The target is a winged helix-turn-helix domain-containing protein from Microbacteriaceae. Its binding site is mostly helical, with hydrophobic stretches bordered by charged side chains and a few loop residues. The binder is a 64-residue minibinder that lays two helices across this surface.

Target sequence: MTSHAPGTATVPATSPDVNAPTPATHPRHRIDDLLTAPIRLSIVAALSRADEIEFRILRDSIEISDSALSKQLAALEQASYVTVRKGYLGKRPRTWLSVTAEGRGALRRHLAALTAIVEGEDARDGDLDAGAGAGATAHIHTAASTPSASR

Starting binder sequence: PSDSEEDIEIVKNYLEELERIYERLKRRNASDEGSEEAREVAEIFKEIIEELYKILKPKLKKKN

A model of the two together, with the target as the first chain:
């Protein structure tokens, strides 16, 4: 009769809600300072969809200088939102960028915060994930391959 | 309670800067120049900005 006791019940515990995403966290406090720069948001979002993009391709696609892009990537790398991989193609140094899991999470939270701001604080106070959240980007990229059928 | 005006202004400025990027991407996609890979990436950026506009812009237009 005693073999049952101690492990099961007990913990009132539950975590303290100290870090809960509750009323103390207004959406504006969930805005990510790095991702408020639209170019950094766009870089993280593009890397989330493309897995890895070469520095030159990224630079050319958004038409900024090498030094401007390097500065943006350094900020993202310091925050651990992107990873830089260096290598060579022949004798030429090449650099590739990819997003980290931390960067993907930061993007998702930042977009949710922007959405909450424009919808009003109380629009969906417990429901910021709005469903299609993380997966929504997958639908967006299908546009590139409409010729094939598989939808 | 009134902090929402400052928050809305943050989002408004954000969309204005995104619009500059979007116009650049649109010009790139209308051009036949550049590598296919760079155009693919530019299209991804454009789609992301369009999604942000879809989510954010209707709420902001109500303000101005």
């Amino acid at each position: 009769m005693t073999s049952h006791a101690p492990g099961t019940a007990t913990v009132p515990a539950t975590s303290p809600d100290v870090n809960a995403p509750t009323p103390a966290t207004h959406p504006r406090h969930r805005i990510d300072d790095l991702l408020t720069a639209p170019i950094r948001l766009s870089i993280v979002a593009a890397l989330s969809r493309a897995d890895e993009i070469e520095f030159r391709i990224l630079r050319d696609s958004i038409e900024i200088s090498d030094s401007a892009l390097s500065k943006q990537l350094a900020a993202l790398e310091q925050a651990s939102y992107v990873t830089v991989r260096k290598g060579y193609l022949g004798k030429r140094p090449r650099t590739w960028l990819s997003v980290t899991a931390e960067g993907r999470g930061a993007l998702r939270r930042h977009l949710a915060a922007l959405t909450a701001i424009v919808e009003g604080e109380d629009a969906r106070d417990g429901d910021l994930d709005a469903g299609a959240g993380a997966g929504a980007t997958a639908h967006i990229h299908t546009a590139a391959s409409t010729p094939s059928a598989s939808r | 309670p009134s902090d929402s005006e400052e928050d809305i202004e943050i989002v408004k400025n954000y969309l204005e800067e995104l619009e500059r990027i979007y116009e650049r991407l649109k010009r790139r996609n209308a051009s036949d120049e550049g590598s296919e890979e760079a155009r693919e990436v530019a299209e991804i950026f454009k789609e992301i900005i369009e999604e942000l506009y879809k989510i954010l812009k209707p709420k902001l237009k109500k303000k101005n």

All structures and binding effects described here are computed, and none is measured. Each step alters the running best, which is initially the starting design.

Given Y14K in the binder's first helix, the model expects diminished binding. The tyrosine lies against target T36, P38, L41 and L114 and hydrogen-bonds to H110 and the L35 backbone. The lysine variant cannot be placed reliably, probably because a flexible, charged chain is a poor substitute for a ring that both fills space and presents a hydroxyl.

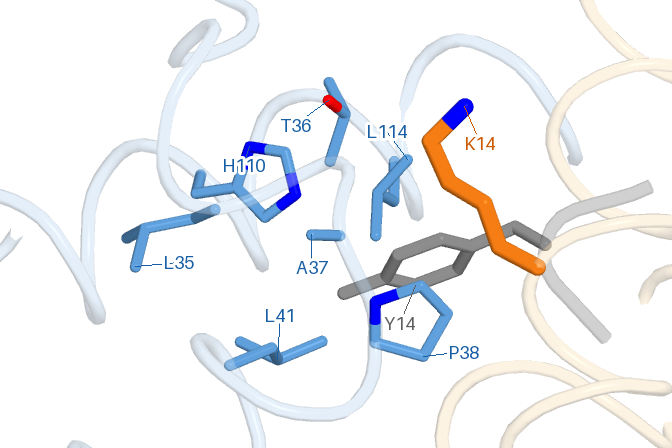
Y14K near target L35, T36, P38, L41, H110 and L114, with the old side chain gray, the new one orange and the target's residues blue. In every panel, a dashed line is a polar contact in that particular model; the text follows the consensus of the predictions, so the two can differ.

With I8L and I44Q, affinity will probably decrease. Binder I8, in the first helix, rests on target I117, while I44, in the second, meets A46 and R49. The variant's pose is uncertain. Either the reshaped side chain at 8 or the polar amide at 44 could weaken hydrophobic packing.

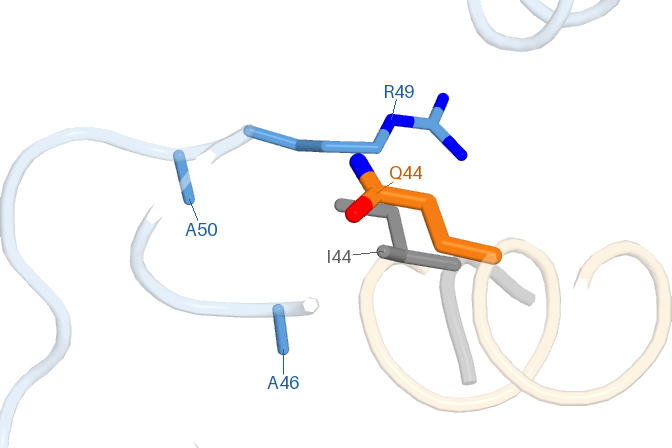
I44Q beside target A46 and R49, with the variant laid onto the earlier design's pose.

Binding after E51N is tentatively unchanged, and the running best stays. This second-helix glutamate only grazes target I140, so removing its charge may matter little, although the variant has no dependable pose.

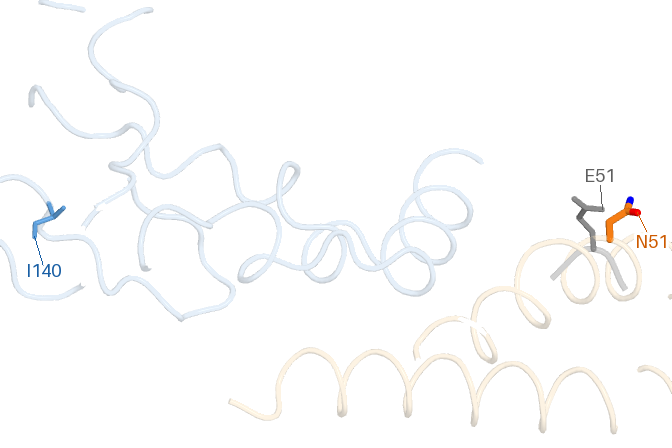
E51N beside target I140.

The R24K variant is likely on par with the running best and is not kept. Near the end of the first helix, arginine lies against target E63. Lysine preserves the positive charge and the contact, and adds a hydrogen bond to the E63 backbone without evident benefit.

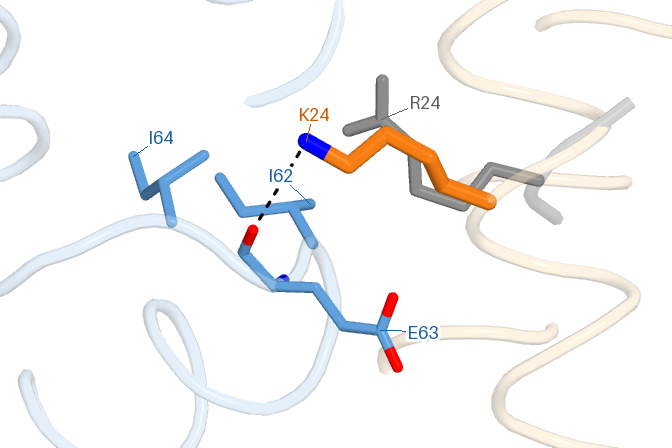
R24K beside target I62, E63 and I64.

Given R24Q, E51F and K59L, the model expects essentially unaltered binding, and the starting design stands. Originally, binder R24 meets target E63, E51 brushes I140, and K59, late in the second helix, lies against V118 and E119. The new arrangement is unresolved, but the tolerance of three lost charges suggests that none is essential.

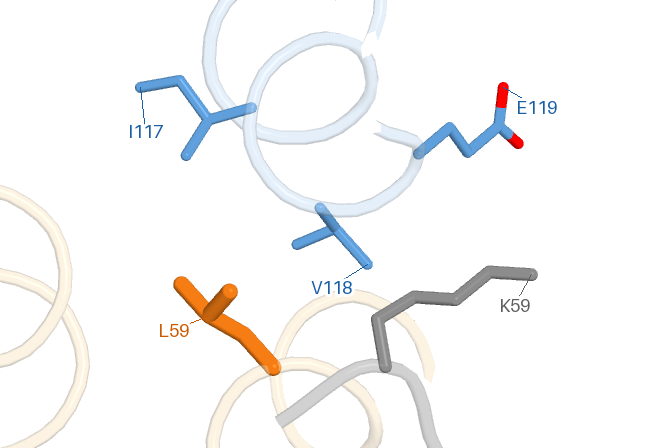
K59L beside target I117, V118 and E119.

With A42N, affinity will probably increase, and this variant becomes the running best. The second-helix alanine simply touches target S61, whereas asparagine hydrogen-bonds to its backbone. Elsewhere, binder I8 gains contact with target V118 and binder R28 loses contact with S61. Since the change stands alone, the gain belongs to asparagine, plausibly because its neutral amide reaches a polar partner that a methyl group cannot satisfy.

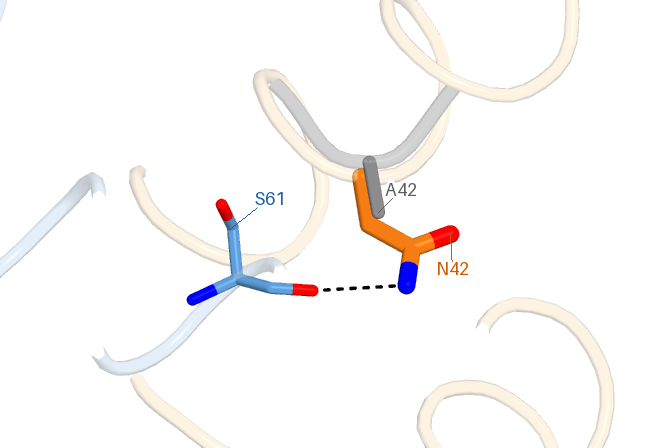
A42N beside target S61.

Binding after I8T, V11E and S35Y is tentatively much reduced. Binder I8 and V11 both cover target I117 and V118, while S35, in the connecting loop, only skims I57. No reliable pose emerges. Placing a hydroxyl and a carboxylate on that hydrophobic patch is a plausible cost, though the bulky tyrosine may contribute.

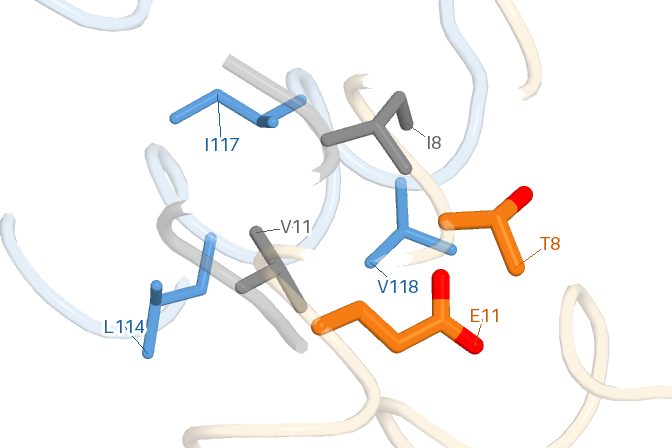
V11E and I8T beside target L114, I117 and V118.

The variant with R28L, A38E and L56F is likely far looser than the running best. Binder R28 hydrogen-bonds to the target's D60 backbone and touches E63. In the second helix, A38 sits against D60 and S61, and L56 against L114 and T115. With the pose in doubt, the causes remain conjectural: glutamate could repel D60, phenylalanine could crowd its neighbours, and leucine cannot make the arginine's hydrogen bond.

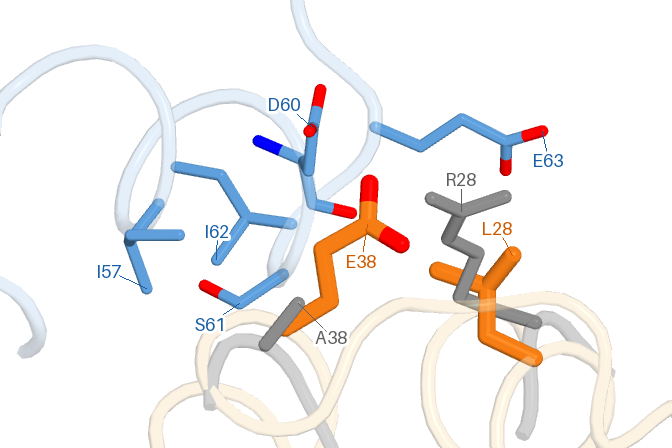
R28L and A38E near target D60, S61 and E63, with the variant laid onto the earlier design's pose.

Given E17D, A38G and I55V, the model expects greatly diminished binding. Each change shortens a binder side chain: E17 on target P38, A38 on D60 and S61, and I55 at the edge of T115. The variant cannot be positioned with confidence. All three replacements also favor helices less, so the loss may involve the binder's fold as well as its packing.

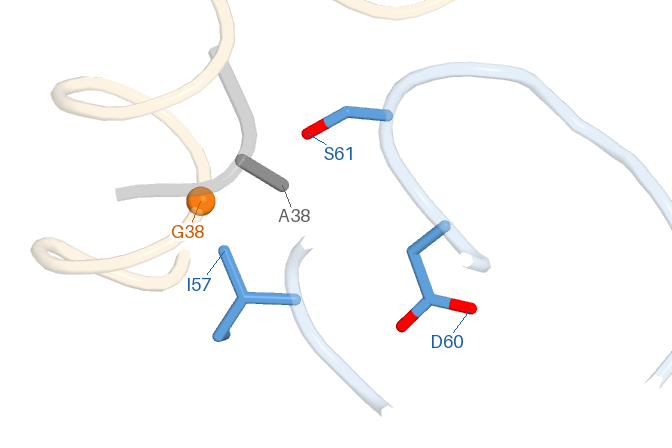
A38G beside target I57, D60 and S61.

With I21F and G34L, affinity will probably increase greatly, and both changes are carried forward. In the first helix, phenylalanine keeps the isoleucine's contacts with target P38 and I39 and extends to I62. In the loop, leucine just reaches target D60, where glycine has no steady partner. Binder D3, E6 and I10 also gain contacts around target H26 and R28, while Y14 loses P38 and L41, and I8 loses V118. A ring bridging hydrophobic residues is an attractive explanation, but neither change is tested alone.

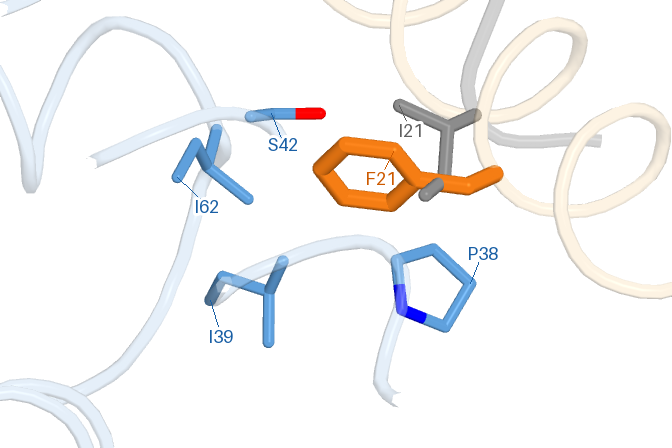
I21F beside target P38, I39, S42 and I62.

Binding after I55F and K63Q is tentatively unchanged, so neither is adopted here. Phenylalanine settles more fully on target T115 than isoleucine does. At the binder's C-terminal end, glutamine gives up the lysine's contact with E119 and only brushes V118, while binder D3 loses target H26. These shifts may be minor or may cancel.

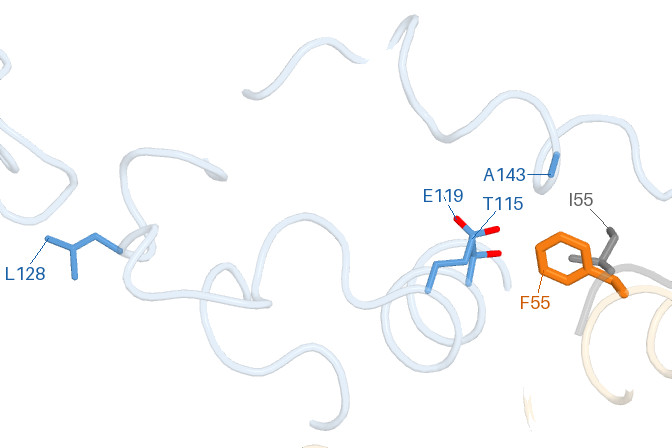
I55F near target T115, E119, L128 and A143.

The variant with R28I and K63Q is likely level with the running best, which remains in place. Binder I28 trades the hydrogen bond to the D60 backbone for packing on target I62, while keeping E63, and Q63 has no steady contact. Binder F45 gains target L58, but L25 loses I62 and E6 loses its salt bridge to target R28. The hydrogen bond from position 28 thus appears dispensable, and is an unlikely sole cause of the earlier loss involving R28L.

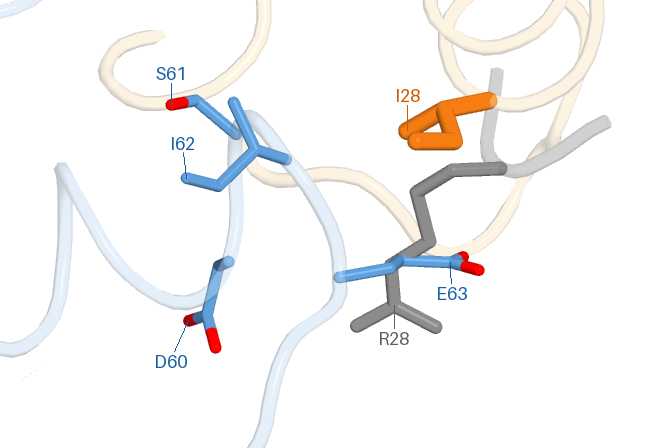
R28I beside target D60, S61, I62 and E63.

Given E6R, R24K and L25E, all in the first helix, the model expects greatly diminished binding. Reversing the charge at 6 removes the salt bridge to target R28, and binder D3 loses its own bridge to that arginine along with its H26 contact. Binder E17 also leaves target P38. K24 only grazes target E63, whose backbone R24 hydrogen-bonds, and E25 replaces leucine against I62. Because R24K alone is neutral on the starting design, the likelier costs are repulsion near target R28 and a carboxylate against hydrophobic I62.

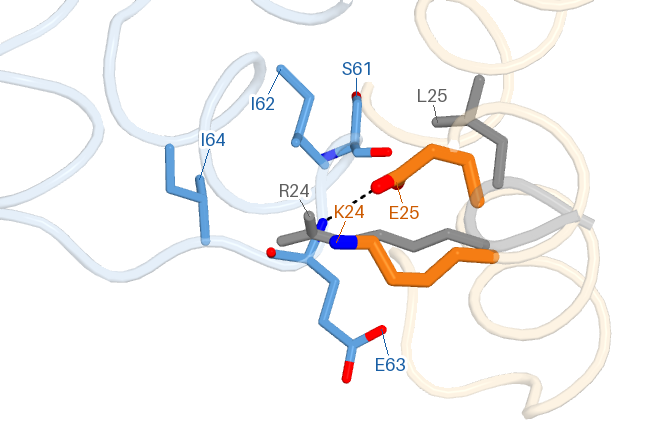
L25E and R24K beside target S61, I62, E63 and I64.

With L25V, R28F and F45Y, affinity will probably decrease. The shorter valine scarcely reaches target I62, and binder F28 lies across S61, I62 and E63 without the hydrogen bond to D60. In the second helix, Y45 keeps the phenylalanine's contacts with target S42, A46 and I62, but loses I43 and hydrogen-bonds to S61. Binder F21 gains S42. Poorer hydrophobic packing may outweigh the new bond, though no single change can be blamed.

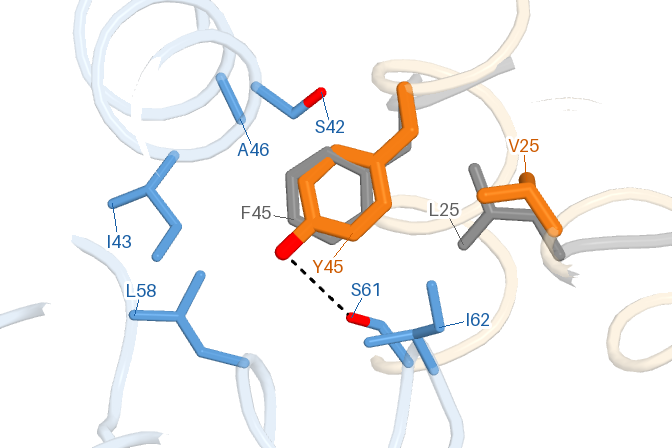
F45Y and L25V near target S42, I43, A46, L58, S61 and I62.

Binding after L25V and N42D is tentatively much reduced, and the variant has no trustworthy pose. Binder L25 covers target I62, and N42 bonds to the S61 backbone. Aspartate resembles asparagine in shape but cannot ordinarily donate a hydrogen bond, and it brings negative charge near target D60 and E63. Valine, also present in the preceding step, may add to the loss.

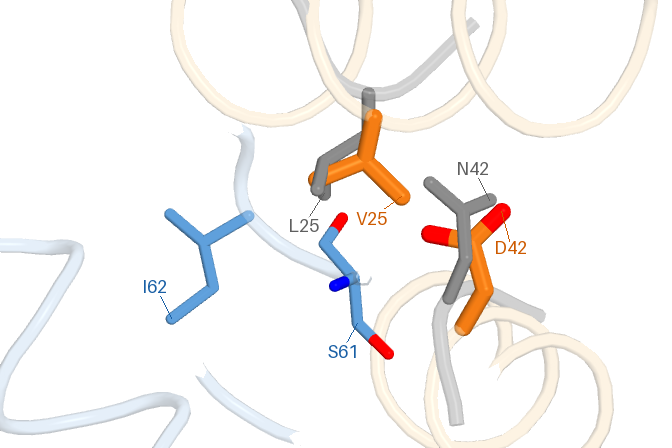
L25V and N42D beside target S61 and I62.

The variant with I10F, V11M and I55F is likely tighter than the running best and replaces it. Binder position 10 shifts from target R28 to the hydrophobic I31 and I117, methionine keeps the valine's contacts with I117 and V118, and F55 lies on T115 and H139. Binder E6 now packs against target R28, F45 reaches L58 and K63 bonds to the I117 backbone, while Y14 loses its bond to L35. Broader hydrophobic coverage may explain the gain. I55F brings no net benefit when paired with K63Q, which points toward the first-helix changes without isolating them.

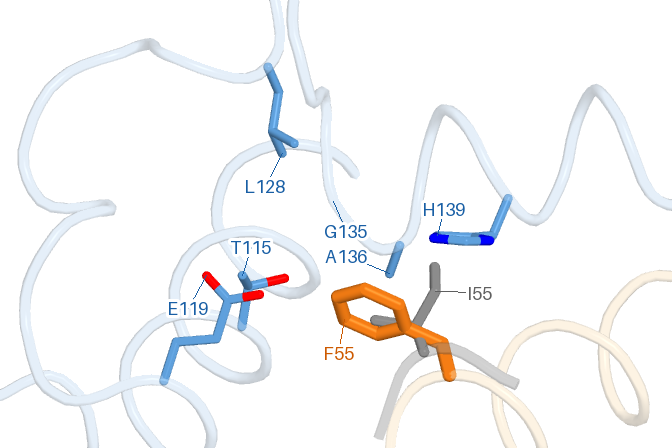
I55F near target T115, E119, A136 and H139.

This last variant is the best overall. It carries I10F, V11M, I21F, G34L, A42N and I55F, has a confidently modelled interface, and is predicted to bind far better than the starting design.

Final binder sequence: PSDSEEDIEFMKNYLEELERFYERLKRRNASDELSEEAREVNEIFKEIIEELYKFLKPKLKKKN

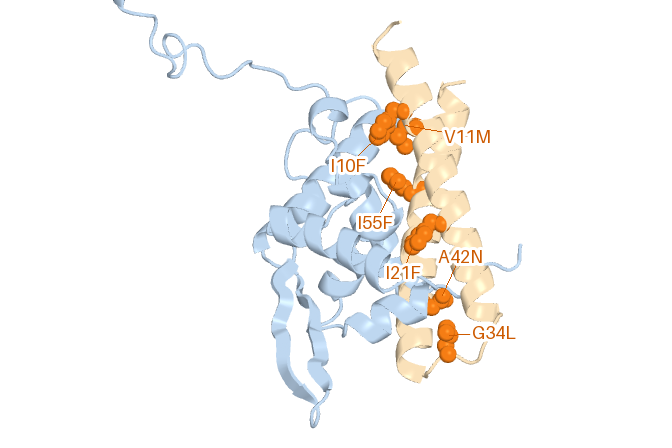
The final complex, with the target pale blue, the binder pale orange and the side chains that differ from the start shown as orange spheres.

The predictions favor a binder that covers two hydrophobic regions of this target. Around target I31, L114, I117 and V118, they favor nonpolar side chains at binder positions 10, 11 and 56, with tyrosine at 14 reaching H110. Around target P38, I39, A46 and I62, they favor phenylalanines at binder 21 and 45, supported by L25, I44 and I48. The preferred polar contacts are a neutral amide at 42 for the S61 backbone and acidic residues at 3, 6 and 7 facing target R28. Alanine appears to suit position 38, while 24, 28, 51, 59 and 63 tolerate at least some substitution.

The predictions disfavor lysine at 14. Less certainly, since these changes come in groups, they argue against acids at 11, 25, 38 or 42, a positive charge at 6, shorter side chains at 25 or 38, and a hydroxyl on the ring at 45.